Mutations in a minibinder against Micromonospora recombination endonuclease VII

The target was recombination endonuclease VII from Micromonospora.

Target sequence: MTDCVVCGGLLTGRRRKFCGSACSKQAARAAWIEKVYGITLAEWDRILEEQGGGCGICERKPRTKPDGSEEVFHLDHEHANGQAGPVRGILCPYCNTRLIGRLKDHTKAQKMADYLREPPATRALGRTVIAPGRPKKKRQPRRRRS

Starting binder sequence: SDEEDIEELIRAIERVIRRAPGMSVMEVVYNSFVLYVEVIDRLEDEAIERLIREIERLFEKYKGDPEYEAVRAYIELLKELRREIRERL

Backbone model:
């Protein structure tokens, strides 16, 4: 085989499928989604499009980190007793791990929303009380440069 | 050579693992998988077999981690891609 399976470009050296790193990365992403998450790349893209191109909760889009590694968004699905469950959406690592992963129960998420919308303190006191700000530490002066 | 490519890949994966305190297990294995796919395109089957064993050893440290399922899925995916390459030759 003389052509890259991704772009049709010529293969060189010992390469058998991909003409370069860009094509191999594209193939790796597709294989990961299909084999690890069990959905097609087309299904992944449709879910992401429904979410506006970003995380289903915070809307943030994936980044490439300074060291060249890619931020990996997660396919979120319901787990019941460690078993597979319905796919819910695609989340950034923070929302997947620190929010949904910690709550796991929509009832608790609703209680958090109600708490923020109508704080118990405001109900109890009949008015919004403003707490004083914390005093800031005095900043040390920067050294002057010539 | 196949040995040089394996050694280079293992060092690259070790660098990804070293950044793990700032990365989820899923991010570690995904970035390692991307590197694997690039390298195996140039390796003979026997070299791929050795590479998978070395990767398995590197990721044994994640046994007991709540996200270890991602590591198992990753290892199975490595083996599946090896089989696909063998069947095409």
């Amino acid at each position: 085989m003389t052509d890259c399976v991704v772009c049709g470009g010529l293969l060189t050296g010992r390469r058998r499928k991909f003409c370069g790193s860009a094509c191999s990365k594209q193939a790796a992403r597709a294989a990961w989604i299909e084999k690890v998450y069990g959905i097609t790349l087309a299904e992944w893209d449709r879910i992401l499009e429904e979410q506006g191109g970003g995380c289903g909760i915070c809307e943030r889009k994936p980044r490439t980190k300074p060291d060249g590694s890619e931020e990996v968004f997660h396919l979120d699905h319901e787990h019941a007793n460690g078993q597979a469950g319905p796919v819910r959406g695609i989340l950034c690592p923070y929302c997947n791990t620190r929010l949904i992963g910690r709550l796991k129960d929509h009832t608790k998420a609703q209680k958090m929303a109600d708490y923020l919308r109508e704080p118990p303190a405001t109900r109890a006191l009949g008015r919004t009380v403003i707490a004083p700000g914390r005093p800031k530490k005095k900043r040390q002066p920067r050294r002057r440069r010539s | 050579s196949d040995e040089e490519d394996i050694e280079e890949l293992i060092r690259a994966i070790e660098r990804v693992i070293r950044r793990a305190p700032g990365m989820s297990v899923m991010e570690v294995v995904y970035n390692s998988f991307v590197l694997y796919v690039e390298v195996i395109d140039r390796l003979e089957d026997e070299a791929i077999e050795r590479l998978i064993r070395e990767i398995e050893r590197l990721f044994e440290k994640y046994k007991g981690d709540p996200e270890y399922e991602a590591v198992r899925a990753y290892i199975e995916l490595l083996k599946e891609l090896r089989r696909e390459i063998r069947e095409r030759l």

All structures and changes in binding described here were computed, and none was measured.

The first variant put glutamate in place of the binder's Arg19 and histidine in place of its Phe33. Arg19, on the first helix, had formed a salt bridge with target Asp67, while Phe33, on the second, had rested against target Ala28, Ala31 and Trp32. Predicted binding was weaker than for the starting design, which remained the baseline. The binder shifted, Glu19 found no lasting partner, and His33 hydrogen-bonded to the backbone of target Ala28 but lost Ala31. Either the charge reversal or the more polar ring could have been responsible.

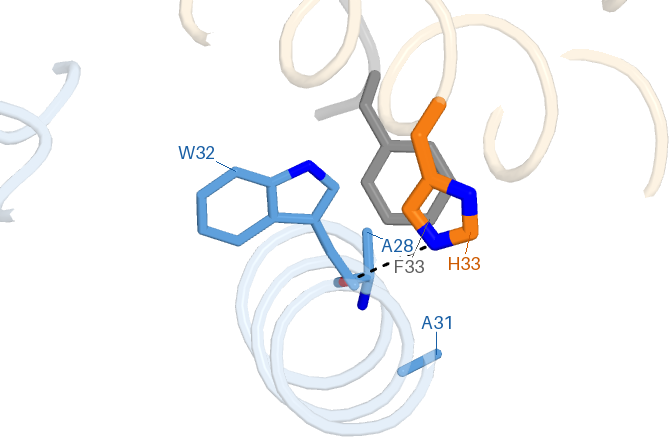
Histidine in place of Phe33 beside target Ala28, Ala31 and Trp32, with the old side chain gray, the new one orange and target residues blue. Throughout, dashed lines are the polar contacts of just the one model drawn; some don't hold up in repeat predictions, and the text doesn't count them.

Next came leucine in place of Val16 and valine in place of Ile85. Val16, on the first helix, had no consistent contact with the target, and Ile85, on the fourth, had leaned on target Arg16. Predicted binding was stronger, and both mutations entered the baseline. Leu16 only grazed target Ser69, and Val85 brushed target Arg16 and Lys17. Binder Met26 gained contact with target Val72, but backbone hydrogen bonds to target Arg16 were lost, so the contacts offered no clear explanation and neither mutation could be credited alone.

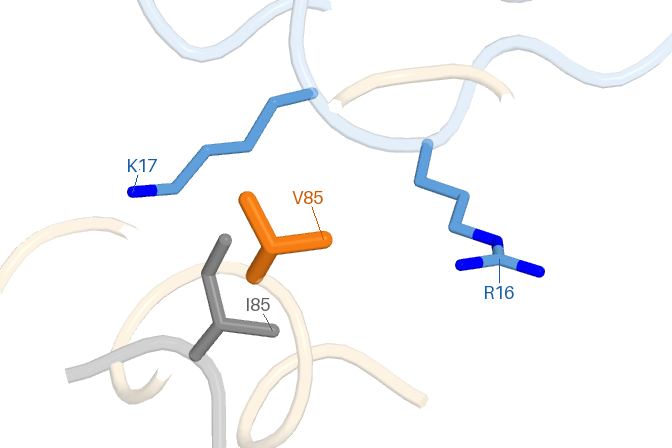
Valine in place of Ile85, with target Arg16 and Lys17.

Arginine in place of Glu76 reversed a fourth-helix charge that had paired with target Lys35. The variant was about level by the score and was not kept. Arg76 made no lasting contact, and the salt bridge from binder Arg19 to target Asp67 also disappeared, suggesting that neither pairing was essential.

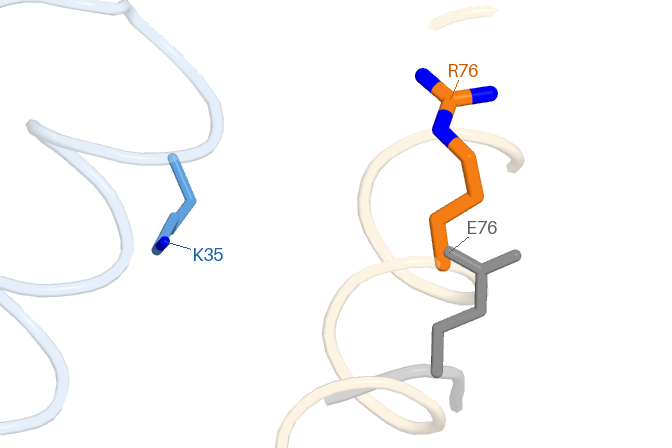
Arginine in place of Glu76, with target Lys35.

Aspartate in place of Met23 was combined with leucine in place of Glu27. Met23, in a loop, had lightly touched target Lys65 and Ser69. Glu27, on the second helix, had formed a salt bridge with target Lys65 and a hydrogen bond to the backbone of target Val72. By the model, this variant was less likely to bind. Asp23 held no contact, while Leu27 lay against target His74. Leucine could make neither of the glutamate's polar bonds, a plausible cost, although the loop mutation may have contributed.

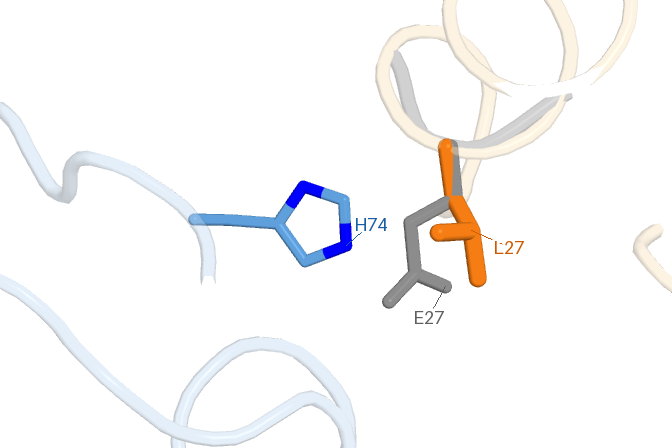
Leucine in place of Glu27 near target His74, with the old binder overlaid on the new pose.

Tryptophan in place of Asp41 altered a residue near the end of the second helix that had nestled against the target loop from Arg15 to Phe18, hydrogen-bonding to its backbone. Predicted binding hardly changed, and the baseline stood. Trp41 lost those bonds but lay against target Lys17 and Phe18. Contact through its broad ring may have made up for them.

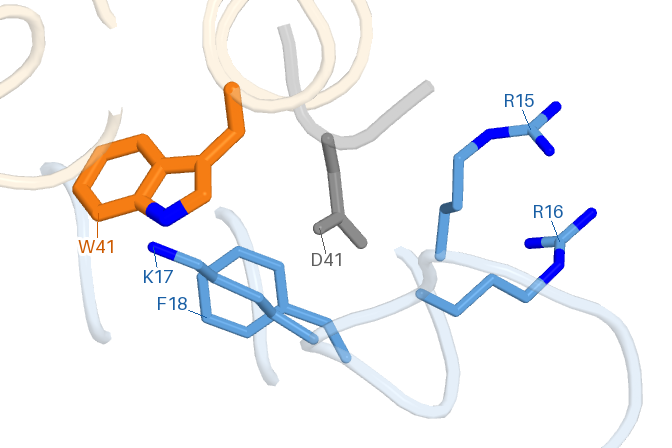
Tryptophan in place of Asp41, with target Arg15, Arg16, Lys17 and Phe18.

Asparagine in place of Tyr30 changed a second-helix residue that had contacted target Arg29, Trp32 and Val72. Predicted binding was far weaker. Asn30 still reached target Trp32 and Val72, even hydrogen-bonding to the tryptophan, but lost Arg29. The new bond apparently could not replace the surface that an aromatic ring had covered on this largely hydrophobic patch.

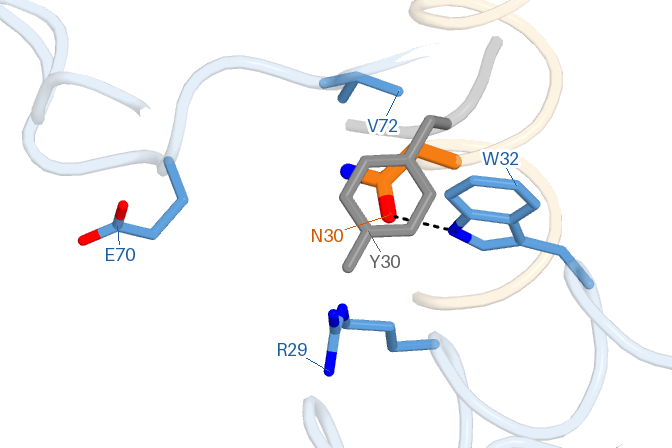
Asparagine in place of Tyr30, with target Arg29, Trp32, Glu70 and Val72.

Another variant carried asparagine in place of Asp41 and leucine in place of Arg88. Asp41 had gripped the backbone of target Arg16 through Phe18, and Arg88, on the fourth helix, had touched target Met1 and Lys17 and hydrogen-bonded to the backbone of Arg16. The pair was inferior by the score. Asn41 kept the hydrogen bonds but fitted less closely against the loop, while Leu88 moved to target Ala31 and Lys35. Binder Asn31 also lost target Ser69 and Glu70, so the cost may have been spread across the interface.

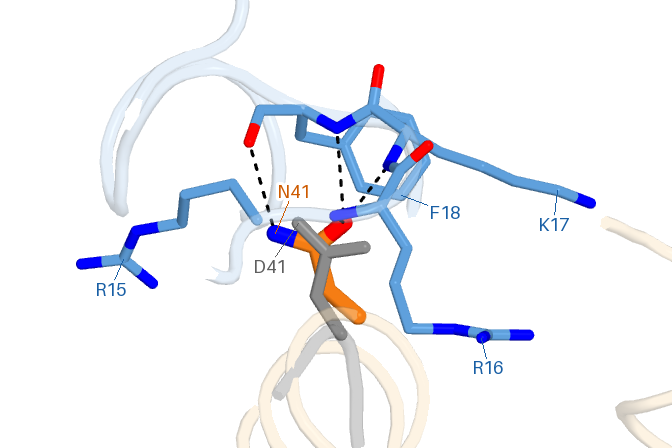
Asparagine in place of Asp41, with target Arg15, Arg16, Lys17 and Phe18.

Histidine in place of Arg19 came with isoleucine in place of Glu44, a loop residue. The old side chains had formed salt bridges with target Asp67 and Arg16, respectively. The model rated the variant far less likely to bind. It could not be placed reliably on the target, leaving no new contacts to interpret. Removing charge pairs at opposite ends of the interface may have been too much, but their separate effects were unknown.

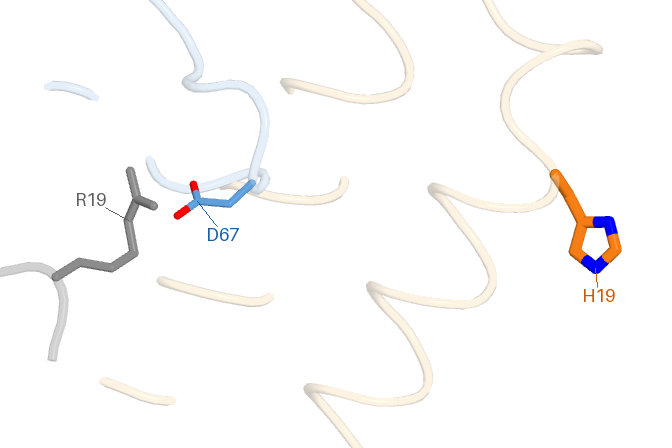
Histidine in place of Arg19 near target Asp67, with the variant overlaid on the baseline pose.

Glutamate went in place of Arg42, at the end of the second helix, where the arginine had touched target Arg14 and sat near the like charges of both Arg14 and Arg15. Predicted binding stayed about the same, and the mutation was not carried forward. Glu42 touched both target arginines and kept the hydrogen bond from its own backbone to Arg14. No salt bridge appeared, and the apparent repulsion had probably cost little.

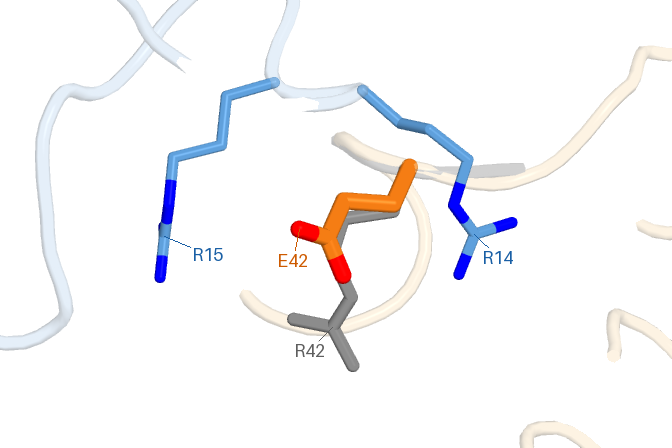
Glutamate in place of Arg42, with target Arg14 and Arg15.

Asparagine in place of Val34 changed the middle of the second helix, where valine had rested on target Lys25. This variant was far inferior by the score. Asn34 made only glancing contact with target Lys25, Ala28 and Glu70. Valine probably suited the hydrocarbon stretch of the lysine, whereas asparagine brought a polar group with no evident bonding partner and is also less suited to a helix.

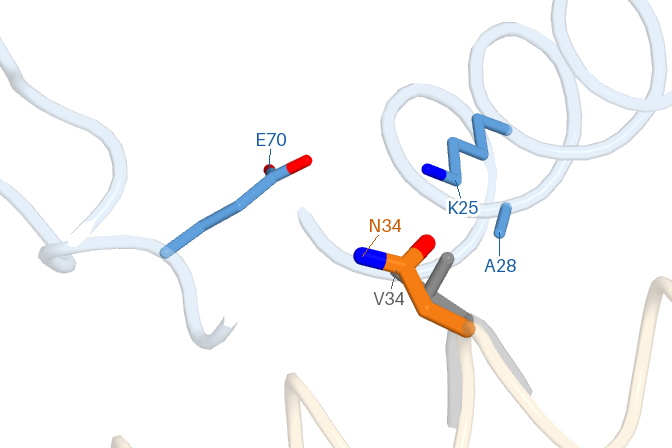
Asparagine in place of Val34, with target Lys25, Ala28 and Glu70.

Leucine in place of Arg88 was then tested alone, removing the side chain that had reached target Met1, Arg16 and Lys17. The variant was about as likely to bind as the baseline, by the model, and was set aside. Leu88 settled against target Ala31, perhaps offsetting the lost contacts. The earlier decline with Asn41 and Leu88 therefore seemed to stem from Asn41 or from the combination.

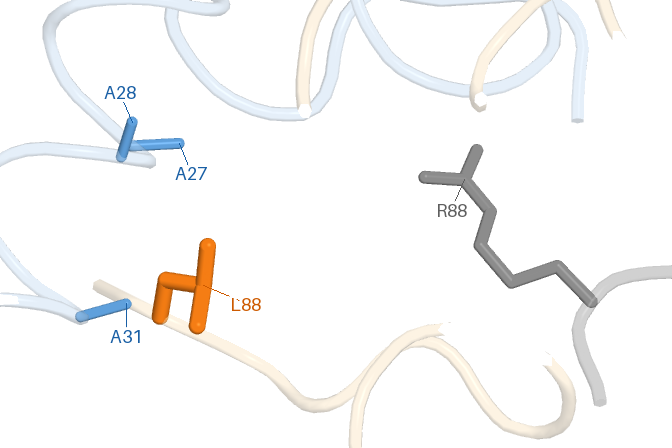
Leucine in place of Arg88 near target Ala27, Ala28 and Ala31, with the old binder overlaid on the new pose.

Valine in place of Glu27 replaced the acid that had bonded to target Lys65 and the backbone of Val72, close to the like charge of target Glu71. Predicted binding weakened. Val27 merely brushed target His74, and binder Arg19, Met26 and Asn31 lost interactions with target Asp67, Val72 and Ser69, respectively. The same losses had accompanied Leu27, suggesting that glutamate helped hold this target loop against the binder.

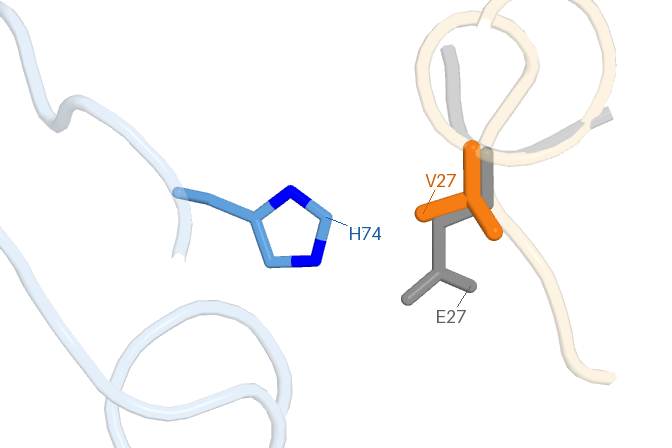
Valine in place of Glu27 near target His74, with the old binder overlaid on the new pose.

Lysine in place of Glu27 put a positive charge at the same site, beside target Lys65, Glu71 and Val72. The model judged it less likely to bind. Lys27 found no steady partner, not even target Glu71, and the same neighboring interactions fell away. With hydrophobic and basic replacements both faring worse, the acid's own bonds appeared to matter.

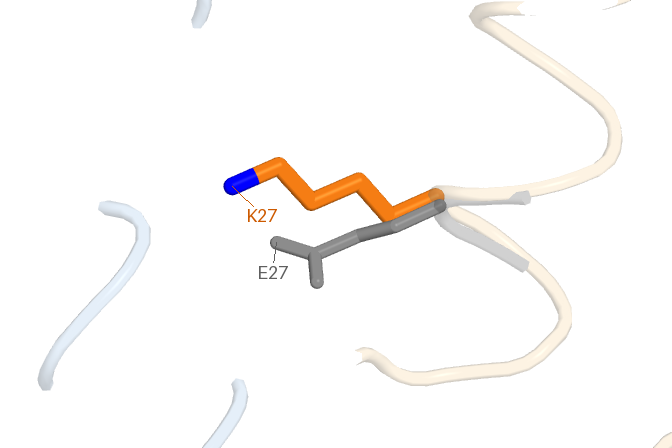
Lysine in place of Glu27, with the old binder overlaid on the new pose and no target residue near enough to draw.

Leucine in place of Tyr30 was paired with valine in place of Phe33. Both rings had lain against target Trp32, and between them they had also covered target Ala28, Arg29, Ala31 and Val72. Predicted binding was much weaker, and no dependable arrangement of the complex emerged. Hydrophobic character alone seemed insufficient without the size and flat faces of the rings, although the loss could not be divided between the mutations.

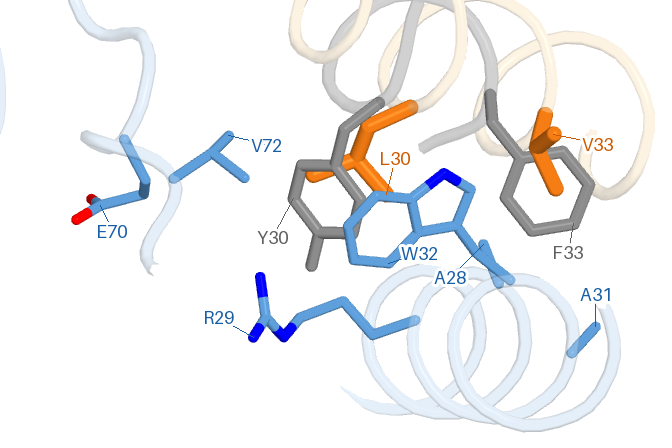
Leucine in place of Tyr30 and valine in place of Phe33, with target Ala28, Arg29, Ala31, Trp32, Glu70 and Val72.

Lysine went in place of Val37, a second-helix residue that had sat among target Phe18, Ser24 and Ala28. By the model, the variant was far less likely to bind. Its position on the target was too uncertain to give contacts. A long, charged side chain probably fitted poorly into this small, mostly nonpolar hollow.

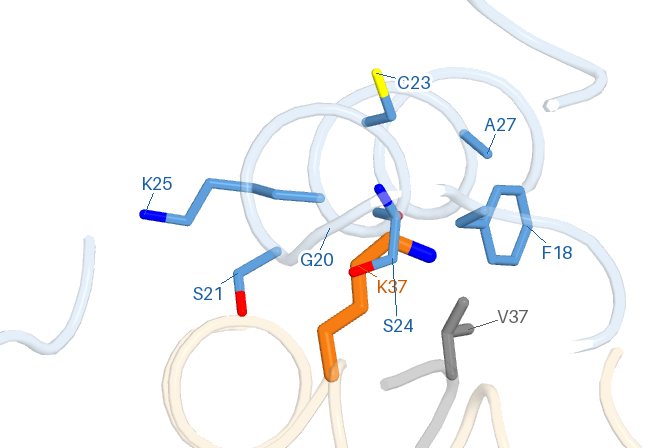
Lysine in place of Val37 near target Phe18, Ser21, Ser24 and Lys25, with the variant overlaid on the baseline pose.

Leucine in place of Ile10 changed a first-helix residue with no regular target contact. The result was inferior by the score. Leu10 also stayed off the target, yet binder Asp41 lost close contact with target Arg16 and Lys17, and binder Arg42 lost its backbone hydrogen bond to target Arg14. Altered packing within the binder may have reached the interface indirectly.

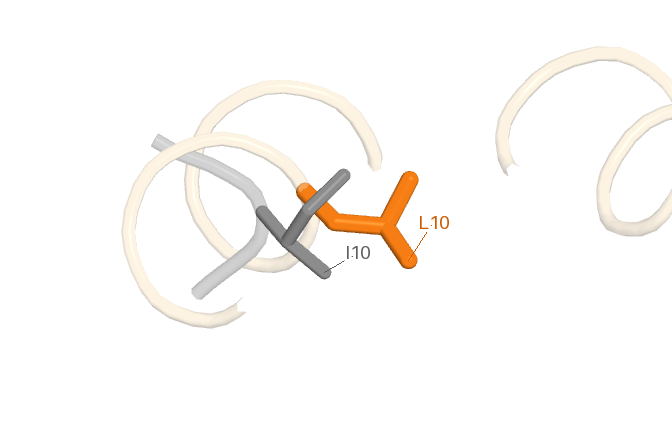
Leucine in place of Ile10, with the old binder overlaid on the new pose and no target residue near enough to draw.

Leucine in place of Arg42 removed the positive side chain that had lain against target Arg14 and near Arg15. Predicted binding was essentially unchanged, and the baseline kept its arginine. Leu42 touched both target residues and retained the backbone hydrogen bond to Arg14. Basic, acidic and hydrophobic residues had performed alike here, consistent with a contact that depended mainly on the backbone.

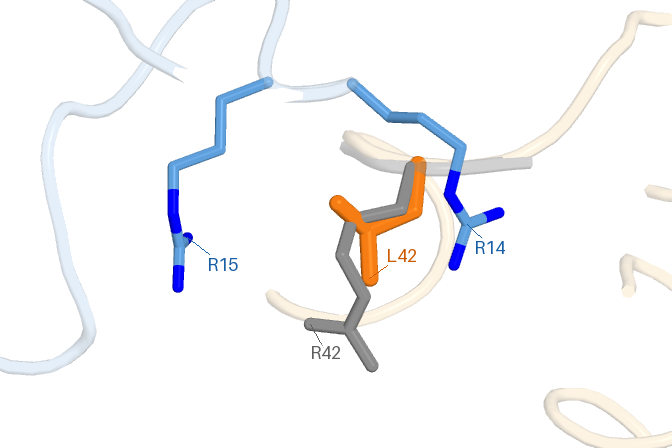
Leucine in place of Arg42, with target Arg14 and Arg15.

Serine in place of Tyr36 shortened a second-helix side chain that had made no lasting contact with the target. Predicted binding was stronger, and this variant became the baseline. Ser36 did not engage the target either, but binder Asp41 gained a backbone hydrogen bond to target Arg16, binder Ala70 met target Trp32, and binder Glu84 reached target Lys17. Removing a bulky ring may have let the helices settle differently, though no direct contact explained the gain.

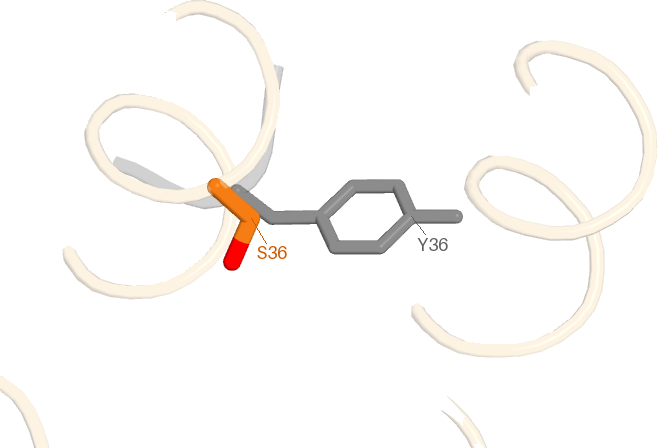
Serine in place of Tyr36, with no target residue near enough to draw.

The best design overall carried leucine in place of Val16, serine in place of Tyr36 and valine in place of Ile85. It was far superior to the start by the score, and its interface was predicted with confidence.

Final binder sequence: SDEEDIEELIRAIERLIRRAPGMSVMEVVYNSFVLSVEVIDRLEDEAIERLIREIERLFEKYKGDPEYEAVRAYIELLKELRREVRERL

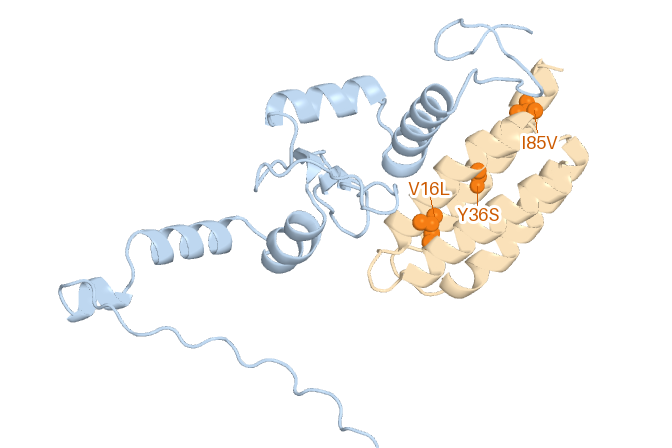
The final complex, with the target pale blue, the binder pale orange and side chains that differ from the start as orange spheres.

The predictions favored a binder whose second helix presented a closely fitted hydrophobic face. That meant aromatic rings at positions 30 and 33 against target Trp32 and its neighbors, and compact nonpolar residues at 34 and 37 against target Lys25, Phe18 and Ala28. Beside that face, they favored glutamate at 27 for target Lys65 and the backbone of Val72. Binder position 41 met the target loop around Phe18 about equally well with aspartate or tryptophan, while asparagine was doubtful. Positions 42, 76 and 88 tolerated the single replacements tried.

The changes to avoid, by the model, were polar or charged substitutions on the hydrophobic face, shrinking both rings, losing the acid at 27, and removing binder Arg19 and Glu44 together. Positions with little or no target contact also mattered: the predictions preferred isoleucine to leucine at 10, serine to tyrosine at 36, and Leu16 with Val85 to the starting pair.